A nanobody for ribosomal protein uL24

How can a small binder grip a surface that mixes greasy side chains, charges of both signs and exposed backbone? This site on large ribosomal subunit protein uL24 poses that problem: nonpolar groups gain from burial, while polar groups stripped of water need new partners. Everything said here about binding is deduced from computed structures, with no laboratory measurement behind it.

Target: MSRLETPIRKNDNVLVTTGKDRGKRGRVLKVDPGKNRLVVEGVNFVSRHTKPNPGKNIKGGIAKREAGLHASNVQLVCPECGKPTRIGHRLLGDGRKVRICRKCEGVVDK

Starting nanobody: DVQLQASGGGSVQAGGSLRLSCVASQNISDFNNLGWYRQVPGSQRERVALIYYQYLLYAGSVEGRFTISRDNAKNSIYLQMNNLKPEDSAVYYCRASSDTPYWGQGTQVTVSS

In silico complex, binder last:
């Protein structure tokens, strides 16, 4: 299973910790493990120019959408305690591993 | 919405026992993460005991002394607290979640030396 180096996954809530969007929170829409990047809803908008391609039924234009952020620039917002946190892990009795909030020690995984 | 009502707190001498109860307004079988947290004023809330799917997780400081359990027929979660120590004094909160977390109001536990 592909993962970021930081154990953040799609649909986690994160806090942006650096850059122009510092202090913003949002849900992770997509992860790119190969580049250690992720896309956060409402963060890092850029304009995209899409060329027309009638052969694929694509109309051209300019659209704004979220661009990727490096995973080191975000921190998980714990669904248990609501605080931004580093992520720990714990092995369950059958050897499965779950993510643990390092602040409240609650289980982050659903 | 789901309501959780915690009870069973009180004052007790060190070495004593208390049993906390938490009654949910809907079937607790709908939740995969059930448990108890505690908080001392000025500190962050910490996990005491959880039922996560079929797994039981305890804080190291309470392992062997506290036991979490559930009764699906009564929509209730319990925390049996034995051999209580002054450092166990806190407000205890029950919690239930699957997609959305729900918290109880809390019940005060005070342990005197």
């Amino acid at each position: 299973m592909s993962r970021l180096e930081t154990p953040i996954r799609k649909n986690d809530n994160v806090l942006v910790t650096t850059g122009k969007d510092r202090g913003k929170r949002g849900r992770v829409l997509k992860v790119d493990p190969g580049k250690n990047r992720l896309v956060v809803e409402g963060v890092n908008f850029v304009s995209r120019h899409t060329k027309p391609n009638p052969g694929k039924n694509i109309k051209g234009g300019i659209a704004k959408r979220e661009a990727g952020l490096h995973a080191s620039n975000v921190q998980l917002v714990c669904p248990e305690c609501g605080k931004p946190t580093r992520i720990g892990h714990r092995l369950l009795g059958d050897g499965r591993k779950v993510r643990i909030c390092r602040k409240c020690e609650g289980v982050v995984d659903k | 919405d789901v309501q959780l009502q915690a009870s069973g707190g009180g004052s007790v001498q060190a070495g004593g026992s208390l049993r906390l109860s938490c009654v949910a307004s809907q079937n607790i079988s709908d939740f995969n993460n059930l448990g108890w947290y505690r908080q001392v004023p000025g500190s962050q809330r910490e996990r005491v005991a959880l039922i996560y799917y079929q797994y039981l997780l305890y804080a190291g400081s309470v392992e062997g002394r506290f036991t979490i359990s559930r009764d699906n027929a009564k929509n209730s979660i319990y925390l049996q607290m034995n051999n209580l120590k002054p450092e166990d004094s806190a407000v205890y909160y029950c919690r239930a979640s699957s997609d959305t977390p729900y918290w109880g109001q809390g019940t005060q536990v005070t342990v005197s030396s």

Numbering runs sequentially along each chain, without an antibody scheme. Each candidate carries swaps in the binder and is compared with the template, the best design so far.

In CDR3, the binder's D99 has a backbone hydrogen bond with target K110. What does D99→G do?

Result: The swap is predicted to impair binding severely, and no reliable pose emerges. Glycine may leave this loop too flexible in its present setting.

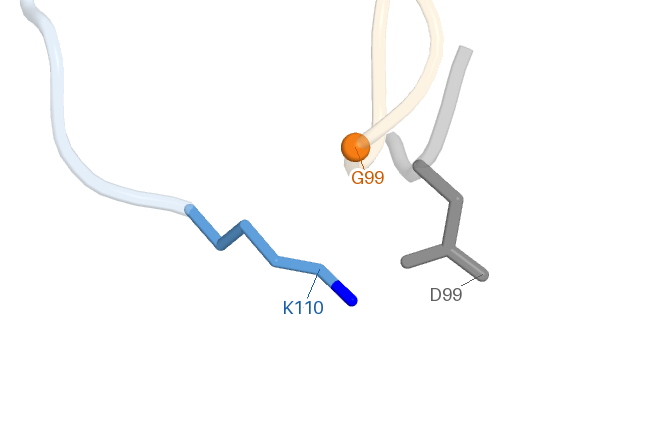
D99→G near target K110, with the old side chain gray, the new one orange and target residues blue. In every panel, a dashed line is a polar contact in that particular model; the description keeps to bonds found in a majority of the models.

The binder's neighboring S98 only grazes target K110. How does S98→A fare?

Result: Expected affinity is essentially unchanged, and the template stays. Alanine grazes K110 too, so the hydroxyl appears to contribute little here.

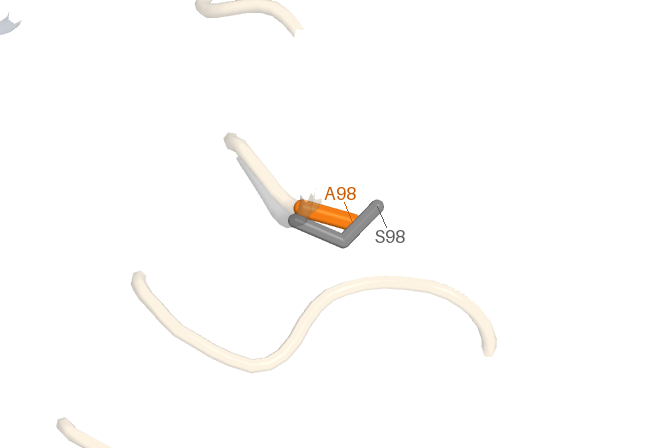
S98→A, with no target residue near enough to be drawn.

Binder L57 in CDR2 rests against target R90, while in CDR3, R95 forms a salt bridge with target E80 and P101 brushes target P79. What follows from L57→D, R95→Y and P101→I together?

Result: This candidate is far less likely to bind, by the model, and has no dependable pose. Losing the salt bridge could matter, but the swaps cannot be judged separately.

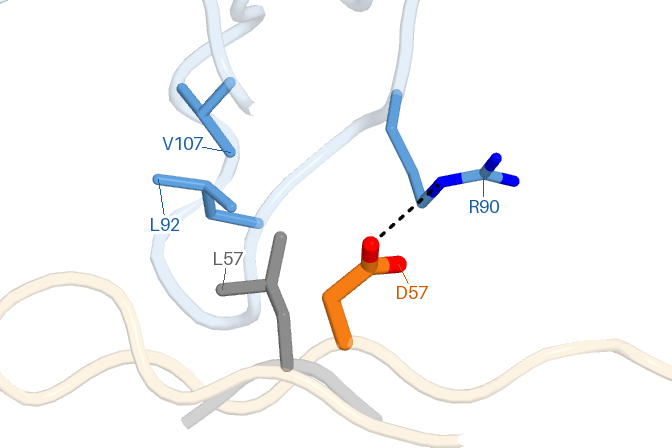
L57→D beside target R90, L92 and V107.

In CDR2, binder Y53 lies against target K110 and hydrogen-bonds to its backbone. D99 also bonds to K110, and T100 has no steady partner. What about Y53→K, D99→G and T100→R?

Result: The trio is predicted to improve binding greatly and becomes the template. K53 keeps the bond to K110, G99 lies lightly against target P79 and E80, and R100 bonds to P79, backbone to backbone. In CDR1, N32 gains hydrogen bonds to the backbone of target V107 and D109, and N33 to that of V107. The framework gives up bonds from Y37 to target E80 and from R47 to target C104.

The new backbone pairing plausibly outweighs those losses, though no single swap can take the credit. D99→G did badly alone, so its effect evidently depends on its company.

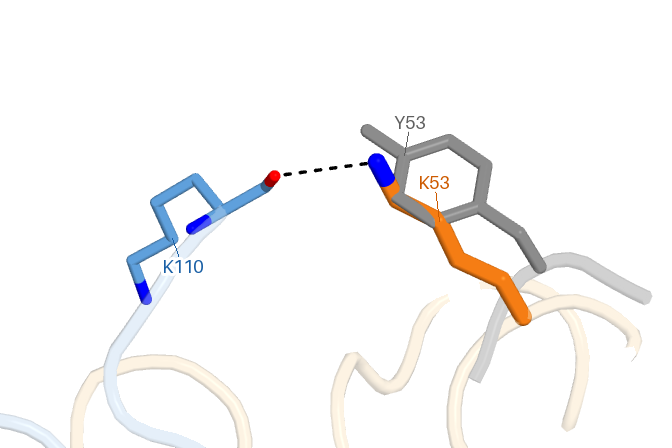
Y53→K beside target K110.

Binder N33 now lies against target V107 and bonds to its backbone, L57 rests on target R90, and R95 contacts target E80 and C104, bonding to the E80 backbone. How do N33→L, L57→R and R95→D perform?

Result: They are expected to reduce affinity sharply, with no credible pose. Leucine lacks asparagine's hydrogen-bonding amide, and the other swaps could set like charges against R90 and E80. Any of these may contribute.

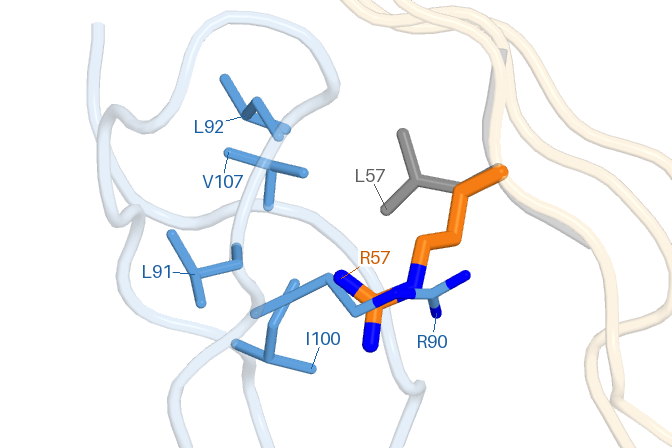
L57→R overlaid on the earlier design's pose, near target R90, L92 and V107.

Glutamine offers the same amide as asparagine on a longer arm. What happens with N33→Q, at the binder's contact with target V107?

Result: The model makes binding much less likely. Q33 keeps the V107 contacts, but binder N32 loses its bonds to target V107 and D109, and R95 its bond to the E80 backbone. The extra length probably displaces neighboring groups.

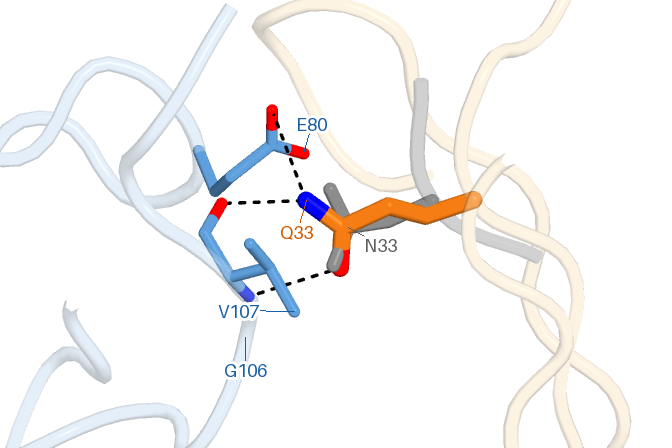
N33→Q among target E80, G106 and V107.

Binder Y52 in CDR2 covers target L92, V98 and V107 and bonds to the K110 backbone. What is the effect of Y52→I?

Result: Binding is predicted to be badly impaired, and the model settles on no pose. Isoleucine is hydrophobic, but it probably lacks the reach and broad face to span this patch, and its side chain cannot hydrogen-bond.

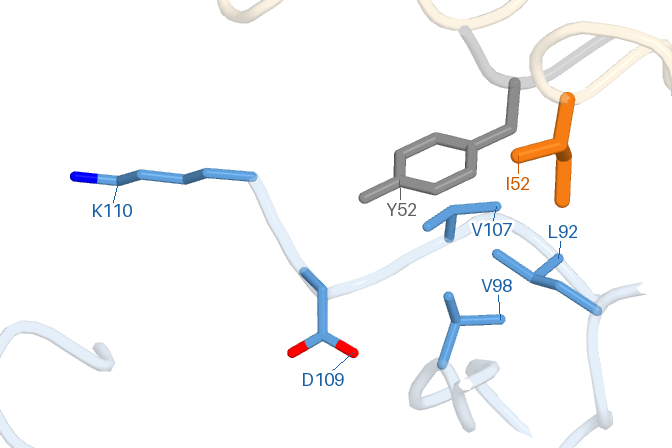
Y52→I facing target L92, V98, V107, D109 and K110.

Return to binder N33, which sits against target V107. What does N33→W bring?

Result: A large reduction in affinity is expected. Tryptophan keeps the V107 contacts and adds target G106, and R95 trades its bond to the E80 backbone for a salt bridge. However, binder N32 and K53 lose bonds to the backbone of target V107 and K110, respectively. As with glutamine, a larger residue seems to unsettle its neighbors.

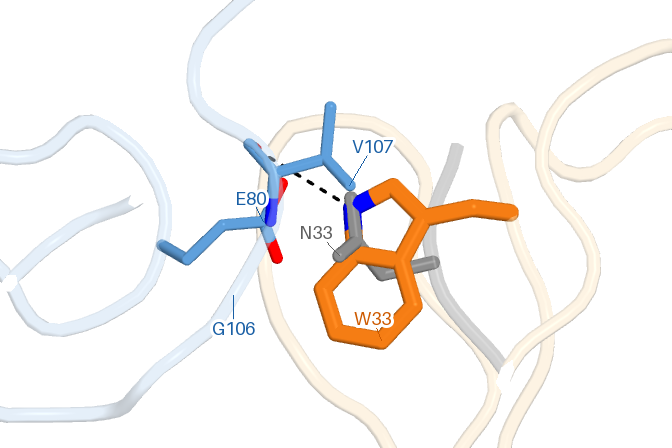
N33→W among target E80, G106 and V107.

In the template, binder P101 nestles against target E80 and C81. How does P101→I compare?

Result: It is about as likely to bind, by the model, and is not adopted. Isoleucine also reaches target C104, and R95 shifts its backbone partner from E80 to C104. Binder Y52 loses touch with target L92, and R100 with the P79 backbone. Gains and losses apparently cancel.

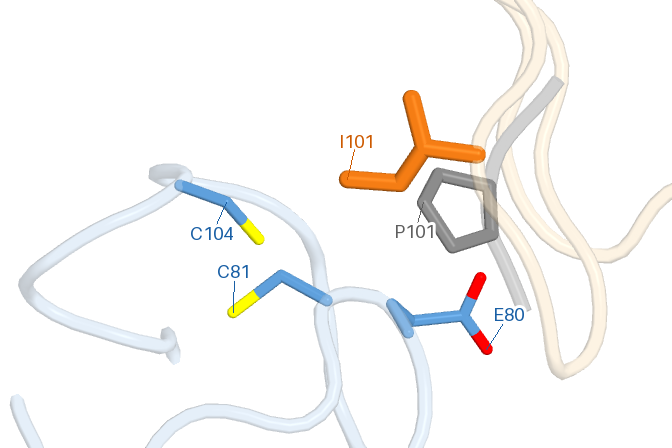
P101→I beside target E80, C81 and C104.

Binder S98 now has a backbone hydrogen bond with target E80. What comes of S98→D?

Result: The swap is predicted to impair binding heavily. D98 holds no steady contact, and binder N32 and Y37 lose their bonds to the target backbone, despite gains at L50 and R95. Repulsion from E80 is a likely cause, one that neutral alanine would have avoided in the earlier template.

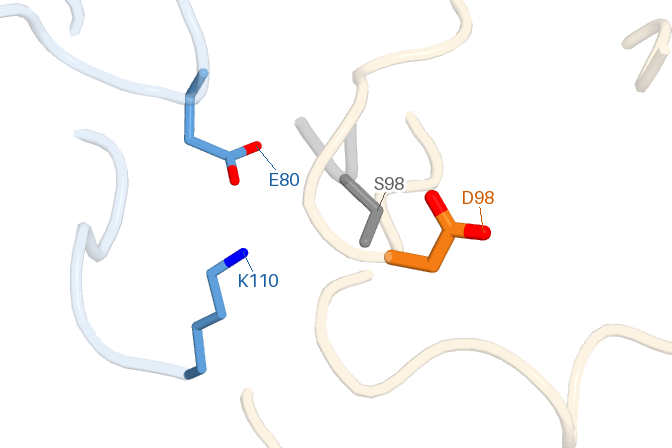
S98→D near target E80 and K110.

Next door, binder S97 presses against target E80 and hydrogen-bonds to it. How does S97→N turn out?

Result: Expected affinity falls steeply. N97 still bonds to E80, but the binder shifts, bringing its framework Q44 to target K83 and K103 while N32 and Y37 lose their bonds to the target backbone. The space may suit only a small side chain.

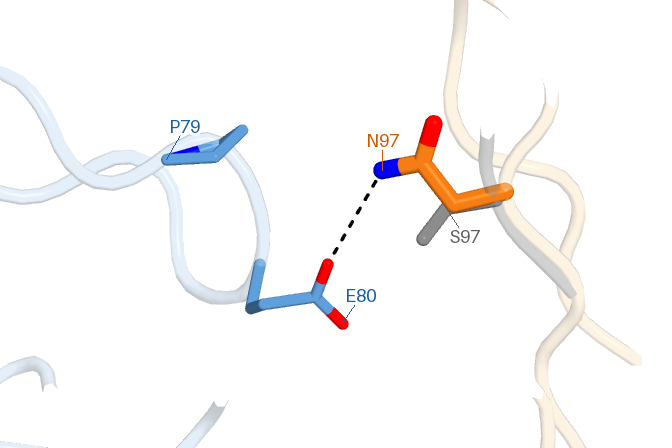
S97→N near target P79 and E80, with the old binder overlaid on the new pose.

In CDR2, binder Y55 lies on target L92 and D94 and bonds to D94, L57 rests on target R90, and Y58 skims it. What do Y55→K, L57→Y and Y58→R do?

Result: The candidate is much less likely to bind, by the model, and yields no trustworthy pose. Removing the ring over L92 or adding positive charge near R90 could be responsible.

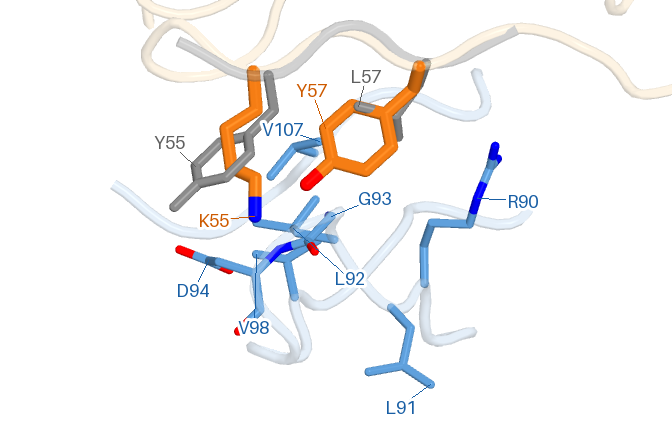
L57→Y and Y55→K overlaid on the earlier design's pose, near target R90, L92 and D94.

Binder R95 lies along target E80 and C104 and bonds to the E80 backbone. What does R95→Y do alone?

Result: It is expected to reduce affinity greatly. Tyrosine only brushes target E80, C104 and G106. Binder Y52 and L57 find new contacts, but N32 loses its bond to target V107, and Y52 leaves target V98. A stiff, neutral ring seems a poor substitute for a flexible cation beside E80.

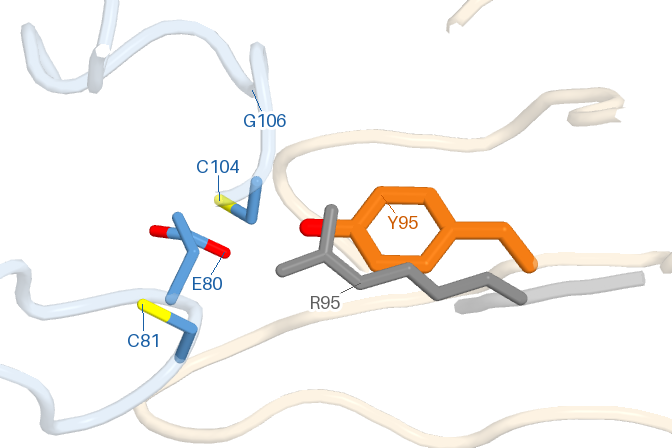
R95→Y among target E80, C81, C104 and G106.

Binder N32 bonds to the backbone of target V107 and D109, L50 in CDR2 skims target E105, G106 and V107, and R95 holds target E80. What about N32→S, L50→K and R95→S?

Result: Predicted binding is far weaker, and the pose moves. K50 forms a salt bridge with E80 and rests on V107, but S32 scarcely reaches target K110 and S95 has no steady partner. Binder N33 and Y37 also lose bonds to the target backbone. The new ion pair apparently cannot replace that network.

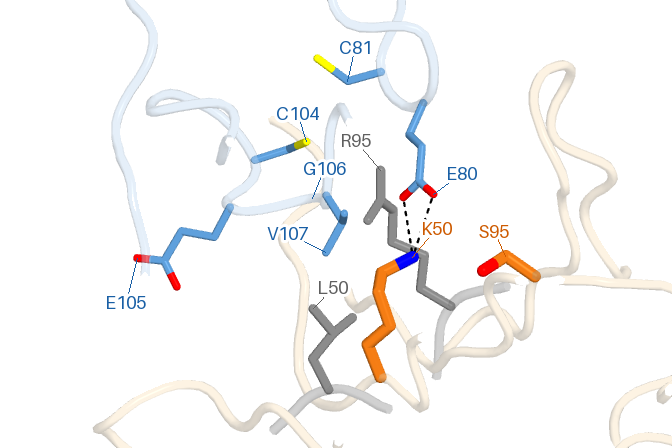
L50→K and R95→S near target E80, C104, E105 and V107.

Binder Y52 spans target L92, V98 and V107 and bonds to the K110 backbone. How does Y52→S fare?

Result: Binding becomes far less likely, by the model, with no convincing pose. Serine offers a hydroxyl but presumably leaves the nonpolar patch uncovered. Together with isoleucine, it suggests that the ring matters.

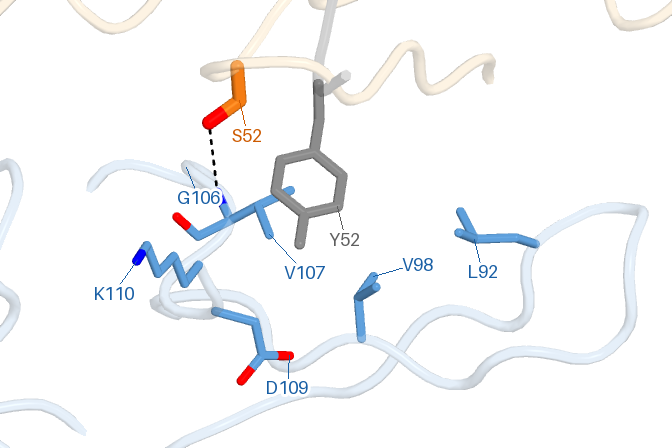
Y52→S facing target L92, V98, V107, D109 and K110.

Binder N33 touches target V107, Y55 touches target L92 and D94, and Y58 just reaches target R90. What follows from N33→W, Y55→K and Y58→D?

Result: The combination is predicted to impair binding drastically, and no pose is reliable. N33→W was damaging alone, so this says little about the other swaps.

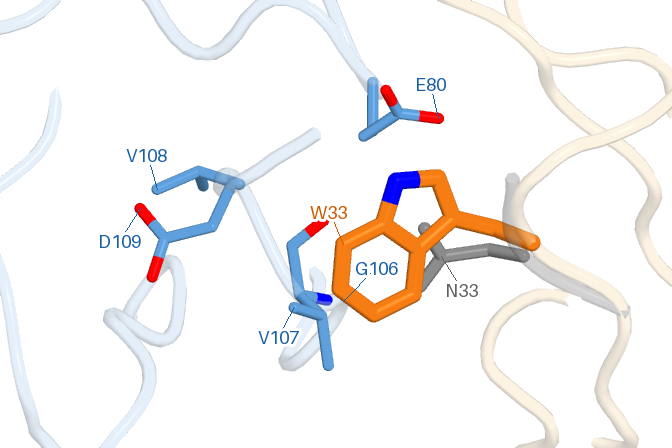
N33→W overlaid on the earlier design's pose, near target E80, G106, V107 and D109.

Binder N32 bonds to the backbone of target V107 and D109. What does N32→D change, keeping the shape while adding a charge?

Result: Affinity is expected to drop a long way. D32 merely grazes target K110, and binder R95 and S97 no longer lie against target C104 and E80, respectively. Aspartate's side chain cannot donate hydrogen bonds, and nearby target E80 and D109 may repel it.

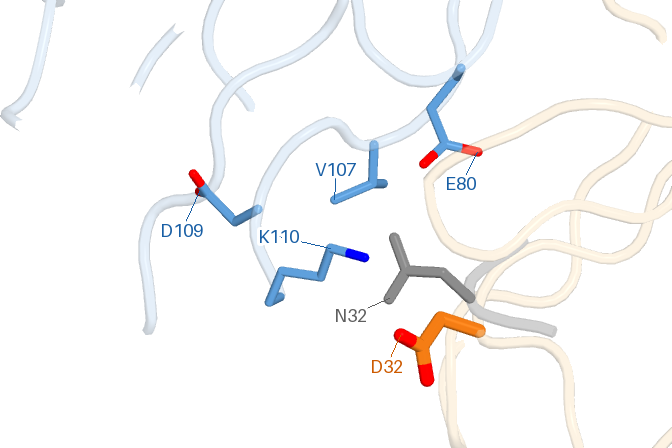
N32→D among target E80, V107, D109 and K110.

Consider again binder Y52, lying over target L92, V98 and V107 and bonded to the K110 backbone. What is the effect of Y52→W?

Result: The swap is predicted to improve binding and becomes the template. Tryptophan keeps the nonpolar contacts, extends to target R96 and D109, and bonds to the D109 backbone. Binder N32 trades its bond to target V107 for one to E80, and K53 loses its bond to target K110. The broader ring likely covers the patch more fully while still offering a hydrogen-bond donor.

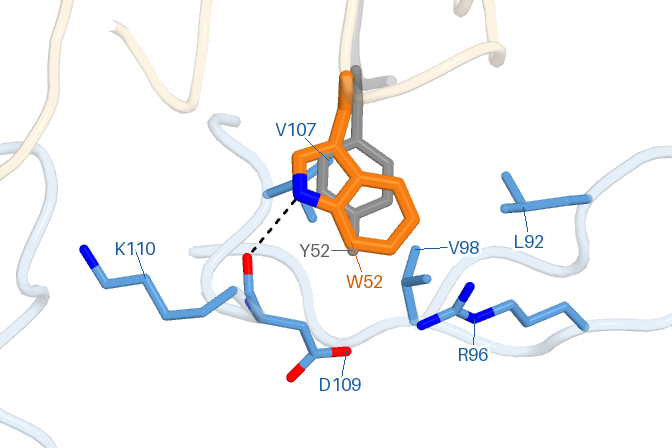
Y52→W against target L92, R96, V98, V107, D109 and K110.

The best design overall carries Y52→W, Y53→K, D99→G and T100→R. It has a confidently modelled interface and is far more likely to bind than the starting nanobody, by the model.

Final nanobody: DVQLQASGGGSVQAGGSLRLSCVASQNISDFNNLGWYRQVPGSQRERVALIWKQYLLYAGSVEGRFTISRDNAKNSIYLQMNNLKPEDSAVYYCRASSGRPYWGQGTQVTVSS

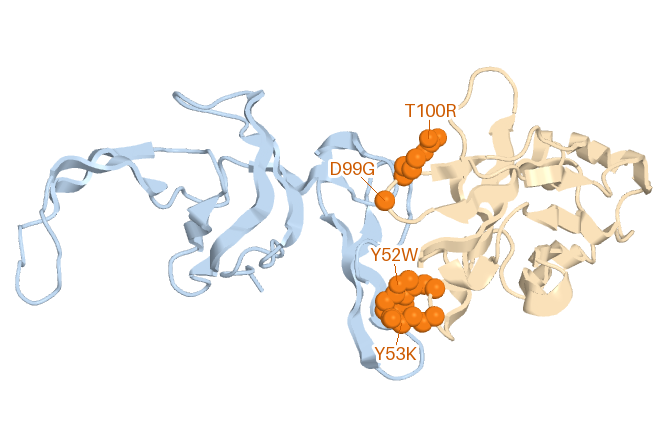
The final complex, with the target pale blue, the binder pale orange and the side chains that differ from the start as orange spheres.

What, then, does this target want? The predictions favor a large aromatic at binder position 52, with tryptophan the best tried, over the target's strand residues L92 and V98 and loop residue V107. Binder L50, Y55 and L57 surround that contact, although none was tested alone. They also favor compact asparagines at binder positions 32 and 33 to bond with the backbone of target D109 and V107, and an arginine at 95 and a small serine at 97 to meet target E80. Binder K53, G99 and R100 are supported only as a set, while position 101 accepts proline or isoleucine.

The predictions argue against smaller, nonaromatic residues at binder position 52, added bulk at 33 or 97, aspartate at 32 or 98, replacing R95, and introducing G99 alone. A new contact is worth little here if it disturbs the surrounding hydrogen bonds to the target's backbone without making up the loss.